# Fitting a nanobody to a DUF4258 protein

The starting design is a 117-residue nanobody that meets its target, a DUF4258 domain-containing protein from the Terrabacteria group, with all three CDR loops and part of its framework.

Target sequence: MQFRYSRHSLERQVLRELPPGMAEVVFSQADNHYYDSLTRALVAVKRMLFQGVERDVALTYLWNVEQEIICITIHPLKDGQKERRVQNERWTPYESESAL

Starting nanobody: EVQLVESGGGLVQTGGSLRLSCTASGSISSFNLMGWYRQVPGTQYELVAGIFRGGNTFYEDSVKGRFTISRDNAKNTLYLQMNSLKPEDTGMYYCAGLDVKAISSSWGQGTQVTVSS

In silico complex, binder last:
Amino acid sequence: MQFRYSRHSLERQVLRELPPGMAEVVFSQADNHYYDSLTRALVAVKRMLFQGVERDVALTYLWNVEQEIICITIHPLKDGQKERRVQNERWTPYESESAL
Amino acid sequence: EVQLVESGGGLVQTGGSLRLSCTASGSISSFNLMGWYRQVPGTQYELVAGIFRGGNTFYEDSVKGRFTISRDNAKNTLYLQMNSLKPEDTGMYYCAGLDVKAISSSWGQGTQVTVSS
């Protein structure tokens, strides 16, 4: 399976000077995955160093019949943001977590 | 490579029910996520329902309360129970599984669902 990037994702990565392969690391080594009901896409989240600060880094993705992972966005989350999205039922977590 | 084969599609009237099955050639327990996509030709695929390996399920808003996803790991089978069907549910339905660690996915060939008025 290969990773493919949307034009939006590529533009953001250039502006943020993200290291090559960060999306693949977040995807394959995520602490958790989610379904986002607003965007109708999947989200992988990994706690990692982002520009020198430890942050939850989120990759929004889809996968397709051509066996590609389509990277839509990658960005750090604000503190508490993933918890709030699970609590308000926007995100359904991969792990068995109820709304907080 | 796990192969997926869908069955159970067909022609049904508005308000009817169908149960789709997706049988795997191997263990489905390795998939972190399994789901049902649908497509009307010429449109993008929609992920209408999914189930994570841990058991949490999710549904697109337009099918919530009408569709139920389930799985039977012992039979290597994923199900989609579709109730209260509407013409807008018409499309080709695909079973898919995602193995995050292996960075690989499996897709079925699809089964047609047609809902007549």

Numbering runs sequentially along each chain, without an antibody scheme. Every structure and binding effect here comes from computation, not experiment.

The nanobody's Leu33, Tyr37, Ala96, Leu98 and Trp107 gather around the target's Trp63. CDR2 lies along the target's Tyr34, Tyr35 and Thr92 to Tyr94, while CDR3 reaches its Phe27 and N-terminus. The framework's Glu60 forms a salt bridge with the target's Arg40.

Each variant mutates the nanobody and is compared with the working design, the best one so far.

## L98I

Leu98, in CDR3, rests against the target's Phe27 and Trp63. Is the target predicted to be bound less tightly after L98I?

Prediction: Yes, less tightly.

The variant has no reliable pose. Isoleucine is as large and greasy as leucine but branches nearer the backbone, which may fit less well in this design. Leu98 stays.

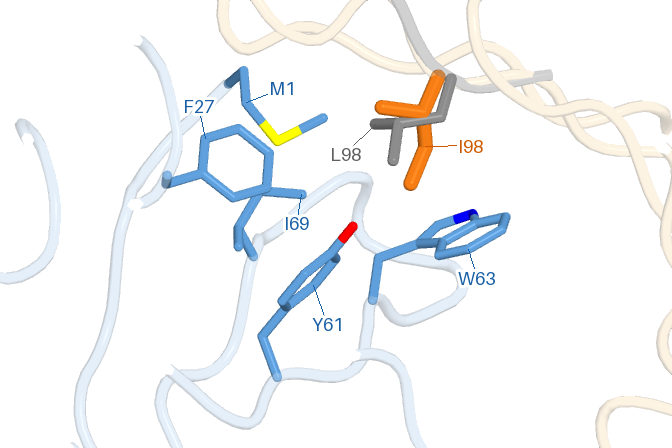
L98I near the target's Phe27 and Trp63, with the old side chain gray, the new one orange and target residues blue. In every panel, a dashed line is a polar contact in that particular model; only those that persist from model to model count as bonds in the text.

## L98V

Valine shortens the same residue, which touches the target's Phe27 and Trp63. Is L98V expected to be neutral for binding?

Prediction: No, it is strongly detrimental.

No trustworthy complex emerges. Valine shares isoleucine's early branch and has one carbon fewer, so it may fall short of the aromatic rings.

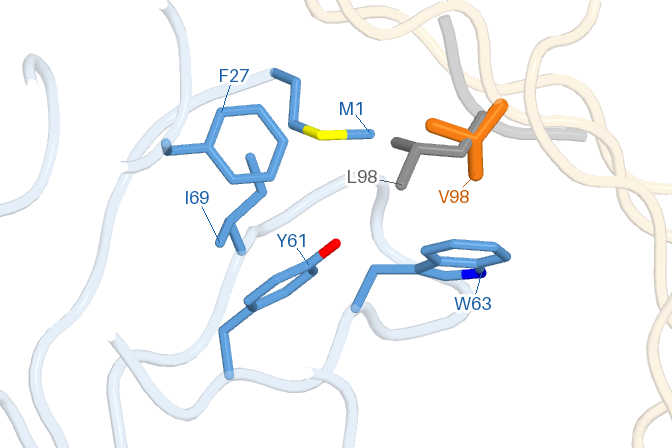
L98V with the target's Phe27, Tyr61 and Trp63.

## F58L

Phe58, in CDR2, lies against the target's Tyr35 and Thr92. Is modelled binding lower or higher after F58L?

Prediction: Much lower.

The nanobody's placement becomes uncertain. Leucine remains hydrophobic, but probably cannot replace a flat ring beside the target's tyrosine. Phe58 stays.

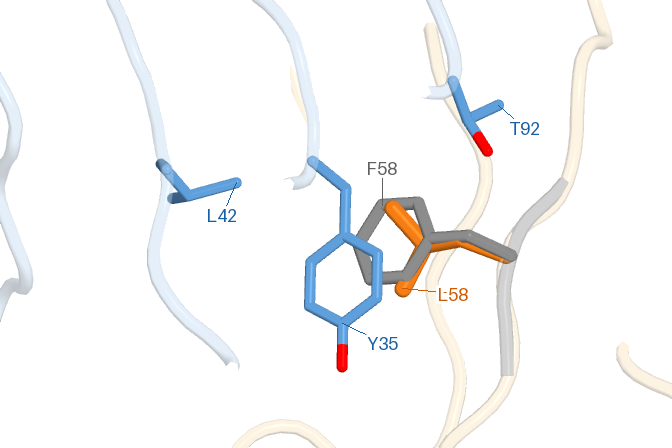
F58L laid onto the earlier design's pose, with the target's Tyr35, Leu42 and Thr92.

## L98Y

This mutation puts a ring where Leu98 meets the target's Phe27 and Trp63. What is the computed verdict on L98Y: tighter, looser or the same?

Prediction: Far looser.

No convincing pose is found. Aromatic neighbours can welcome another ring, but tyrosine may be too long and rigid for this space.

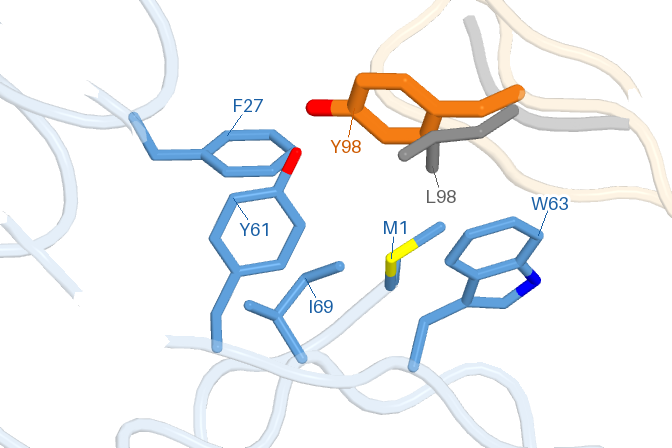
L98Y superimposed on the earlier design's pose, with the target's Phe27, Tyr61 and Trp63.

## F52W

Phe52, in CDR2, contacts the target's Tyr34, Pro93 and Tyr94. Going by the model, would you keep F52W or drop it?

Prediction: Keep it; binding improves.

Trp52 retains those partners, adds the target's His33 and Leu42, and hydrogen-bonds to the backbone of its Thr92. The larger ring system seems to fill the site better while supplying an NH donor that phenylalanine lacks. F52W joins the working design.

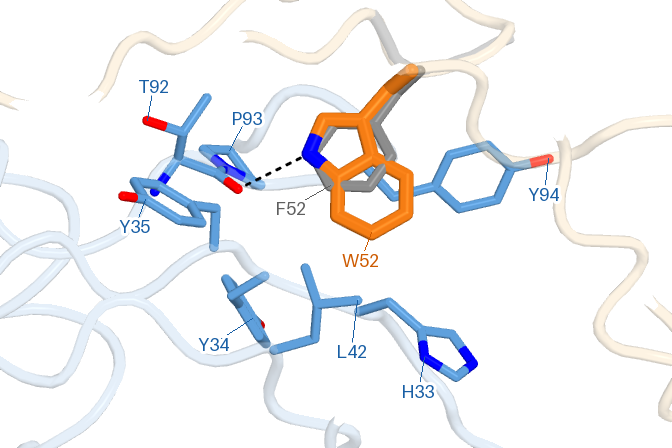
F52W among the target's His33, Tyr34, Leu42, Thr92, Pro93 and Tyr94.

## Y59R

Tyr59, in CDR2, only grazes the target's Tyr35. Should we expect the target to be held less tightly after Y59R?

Prediction: No, about equally tightly.

Arginine is just as peripheral, which probably explains why the charge is tolerated. Elsewhere, the nanobody's Tyr37 gains a hydrogen bond to the backbone of the target's Trp63, and its Ser105 settles against that residue, without a clear benefit. The working design keeps Tyr59.

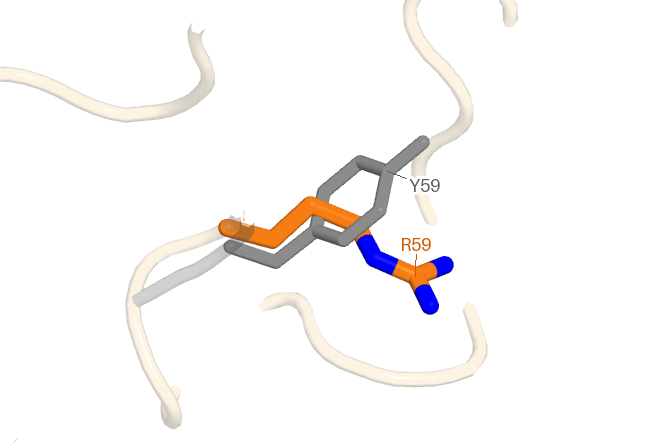
Y59R, with no target residue close enough to be drawn.

## V100A

In the working design, CDR3's Val100 touches the target's Phe27 and His33. Is V100A a neutral change in the model?

Prediction: Yes, essentially neutral.

Alanine still reaches Phe27 but loses His33. The nanobody's Leu98 picks up the target's Met1 and its Ser105 picks up Trp63, while its Asn32 loses a hydrogen bond to the target's Tyr94. These shifts may cancel, or valine's extra bulk may matter little. Val100 is retained.

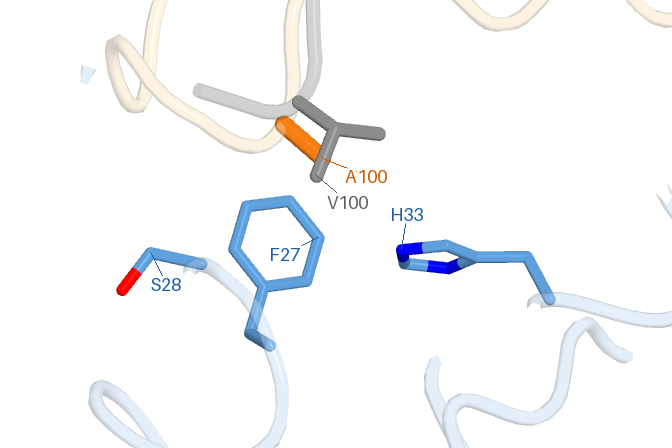
V100A beside the target's Phe27, Ser28 and His33.

## W52Y

Trp52 contacts the target's His33, Tyr34, Leu42, Pro93 and Tyr94 and bonds to its Thr92 backbone. Does W52Y lower or raise predicted binding?

Prediction: It lowers it sharply.

The variant cannot be placed with confidence. Tyrosine can also donate a hydrogen bond, but from a different position and on a smaller ring, so tryptophan's particular shape appears to matter. Trp52 stays.

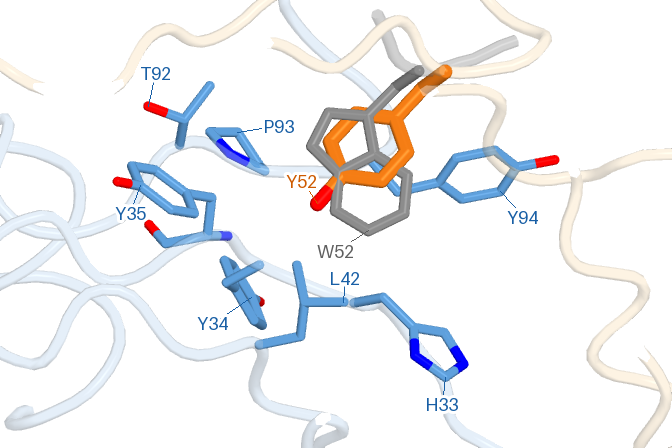
W52Y with the target's His33, Tyr34, Leu42 and Thr92 to Tyr94.

## S105E

Ser105, in CDR3, lightly brushes the target's Met1, Trp63 and Gln67. Does S105E give tighter, looser or the same computed binding?

Prediction: Much looser.

There is no dependable pose to inspect. Glutamate may be too large here, and its charge could be unwelcome near the target's Glu68. Light contact need not mean spare room.

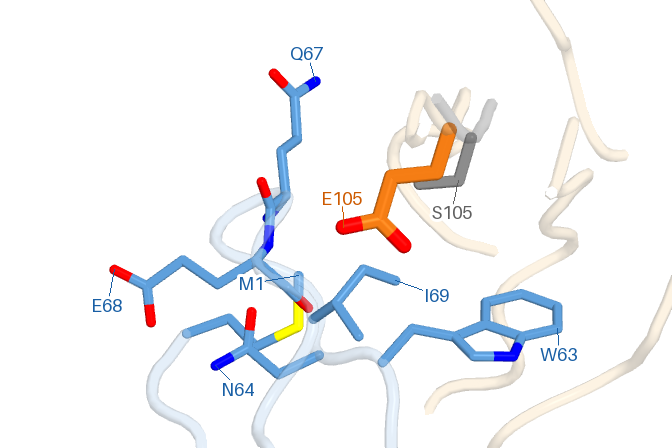
S105E near the target's Met1, Trp63, Gln67 and Glu68.

## N56W

Asn56, in CDR2, hydrogen-bonds to the target's Ser96 and the backbone of its Pro93. On predicted binding, would you keep N56W or drop it?

Prediction: Drop it; binding suffers badly.

The model settles on no credible arrangement. A bulky indole probably cannot reproduce the bonds of a compact amide.

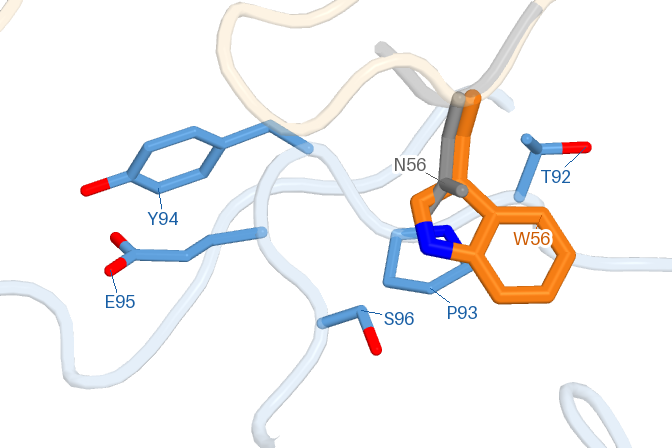
N56W alongside the target's Thr92 to Ser96.

## L98R

Leu98 still sits against the target's Phe27 and Trp63. Will modelled binding weaken after L98R?

Prediction: Yes, greatly.

The pose is again unreliable. Arginine can stack on aromatic rings, but here its length and charge likely disrupt a compact hydrophobic contact.

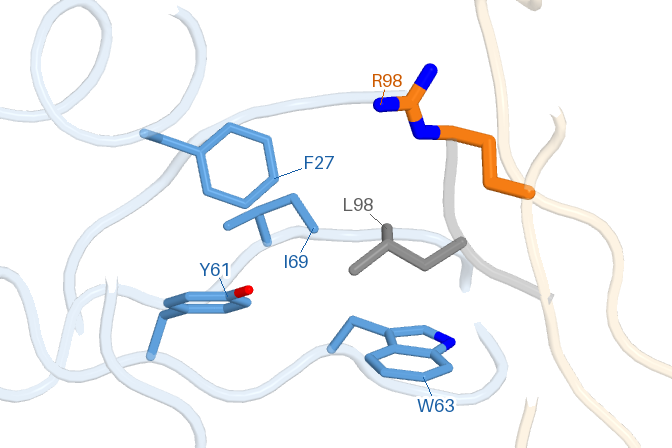
L98R overlaid on the earlier design's pose, with the target's Phe27, Tyr61 and Trp63.

## L33F

Leu33, in CDR1, nestles against the target's Leu42 and Trp63. Is L33F predicted to leave binding unchanged?

Prediction: No, it is very harmful.

No well-defined complex results. Both side chains are hydrophobic, so crowding by the larger ring is a plausible cause. Leu33 stays.

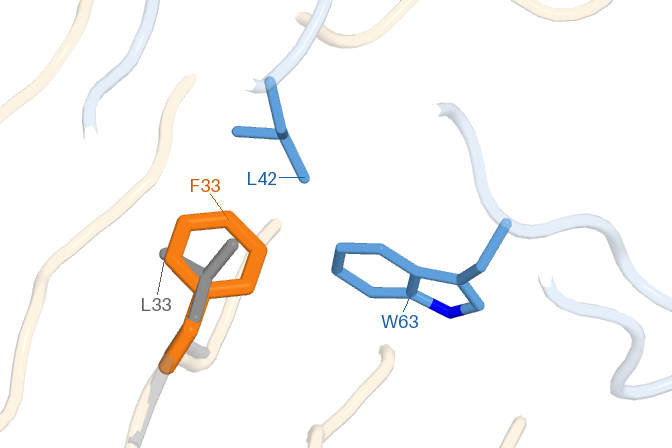
L33F placed on the earlier design's pose, with the target's Leu42 and Trp63.

## S105L

Leucine brings hydrophobic bulk to Ser105, which skims the target's Met1, Trp63 and Gln67. Is expected binding lower or higher after S105L?

Prediction: Far lower.

Leu105 does press against Trp63, so the contacts alone do not explain the loss. With glutamate also faring poorly, this position may need something small. Ser105 stays.

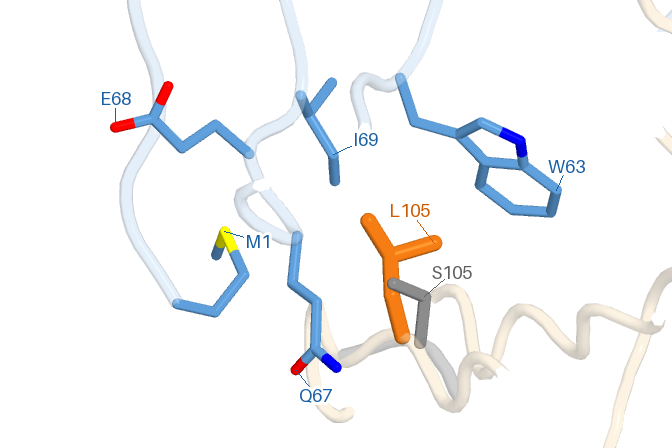
S105L with the target's Met1, Trp63 and Gln67.

## N32F

Asn32, in CDR1, lies against the target's Tyr94 and hydrogen-bonds to it. What is the modelled verdict on N32F: tighter, looser or the same?

Prediction: Tighter.

Phe32 gives up the hydrogen bond but contacts both Tyr94 and the target's His33. The nanobody's Ser105 also closes in on the target's Trp63. Broader contact between rings probably outweighs the lost bond. N32F joins F52W in the working design.

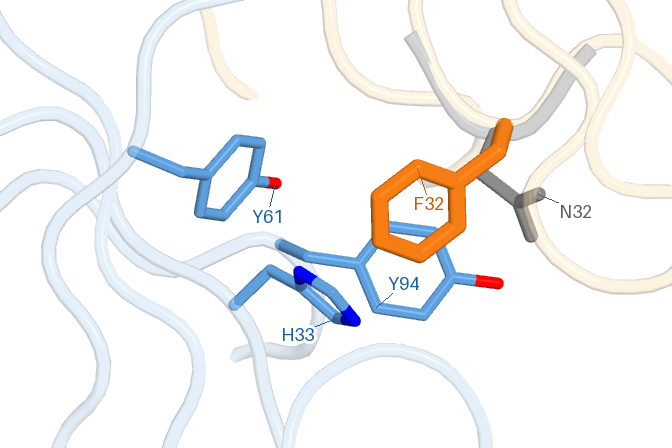
N32F with the target's His33, Tyr61 and Tyr94.

## L98I on the F52W + N32F background

In this working design, Leu98 leans on the target's Trp63 but no longer on its Phe27. Judging by the computation, would you keep L98I or drop it?

Prediction: Either way; binding hardly shifts.

Ile98 also meets Trp63, though the nanobody's Ala96 loses that contact. The same mutation was unfavorable in the starting design. Perhaps branching matters less without the Phe27 contact, or the improved interface absorbs a small misfit. Leu98 is retained.

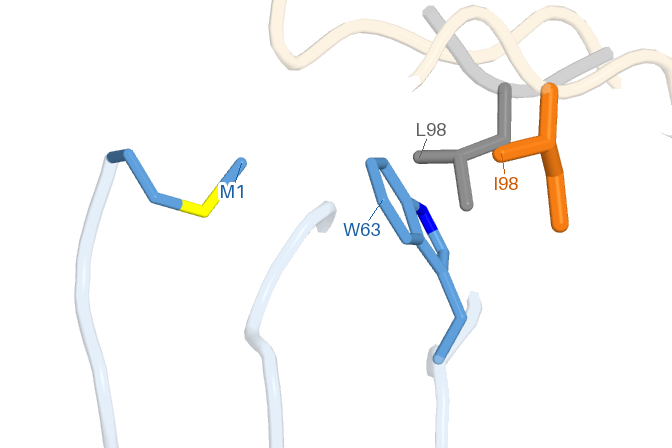
L98I beside the target's Met1 and Trp63.

## F58Y

Tyrosine adds a hydroxyl to Phe58, whose ring touches the target's Tyr35 and Thr92. Is the target expected to be bound less tightly after F58Y?

Prediction: Yes, much less tightly.

Tyr58 keeps both partners, and the nanobody's Leu98 and Ile103 even regain the target's Phe27 and Ser28, respectively. These contacts do not account for the drop, though the hydroxyl may be costly to bury. Phe58 stays.

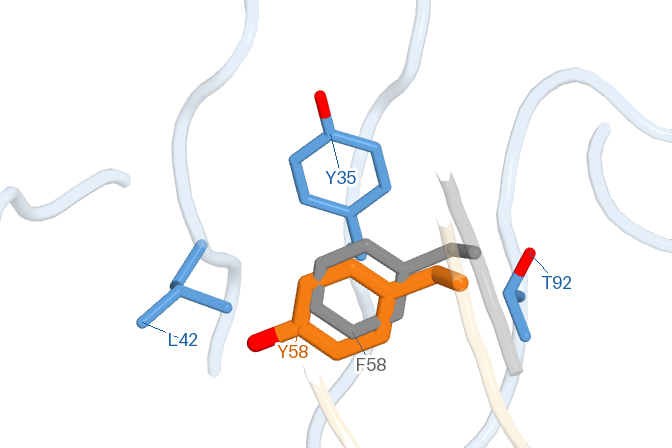
F58Y with the target's Tyr35, Leu42 and Thr92.

## The final design: F52W + N32F

The best design carries F52W + N32F. Its predicted binding is far better than the starting design's, and its interface is modelled with moderate confidence.

Final nanobody: EVQLVESGGGLVQTGGSLRLSCTASGSISSFFLMGWYRQVPGTQYELVAGIWRGGNTFYEDSVKGRFTISRDNAKNTLYLQMNSLKPEDTGMYYCAGLDVKAISSSWGQGTQVTVSS

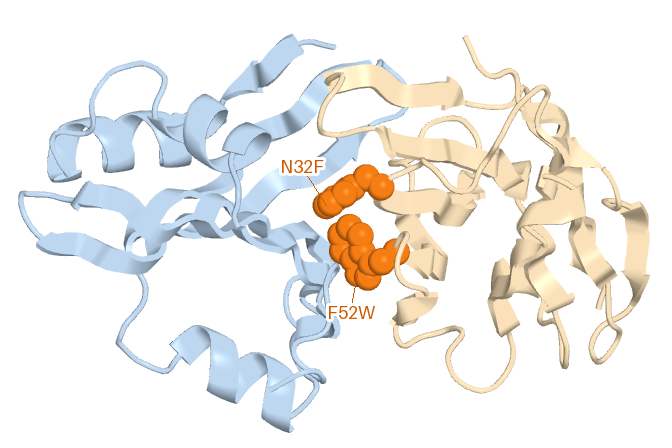
The final complex, with the target pale blue, the nanobody pale orange and the side chains that differ from the start as orange spheres.

## What this target wants

The predictions favor large aromatics facing the target's His33 and Tyr94: phenylalanine at nanobody position 32, and tryptophan at 52, where it also bonds to the target's Thr92 backbone. Nearby, they favor phenylalanine over leucine or tyrosine at 58, and asparagine over tryptophan at 56.

Around the target's Trp63, they favor modest side chains: leucine at nanobody positions 33 and 98, and serine at 105. Isoleucine at 98 is tolerated only in the improved design. Mutations to avoid here are phenylalanine at 33, valine, tyrosine or arginine at 98, and glutamate or leucine at 105.

The nanobody's Tyr37, Tyr45, Arg53, Glu60 and Trp107 also support the modelled interface, but remain untested. Positions 59 and 100 look more forgiving, accepting arginine and alanine, respectively, with little predicted change.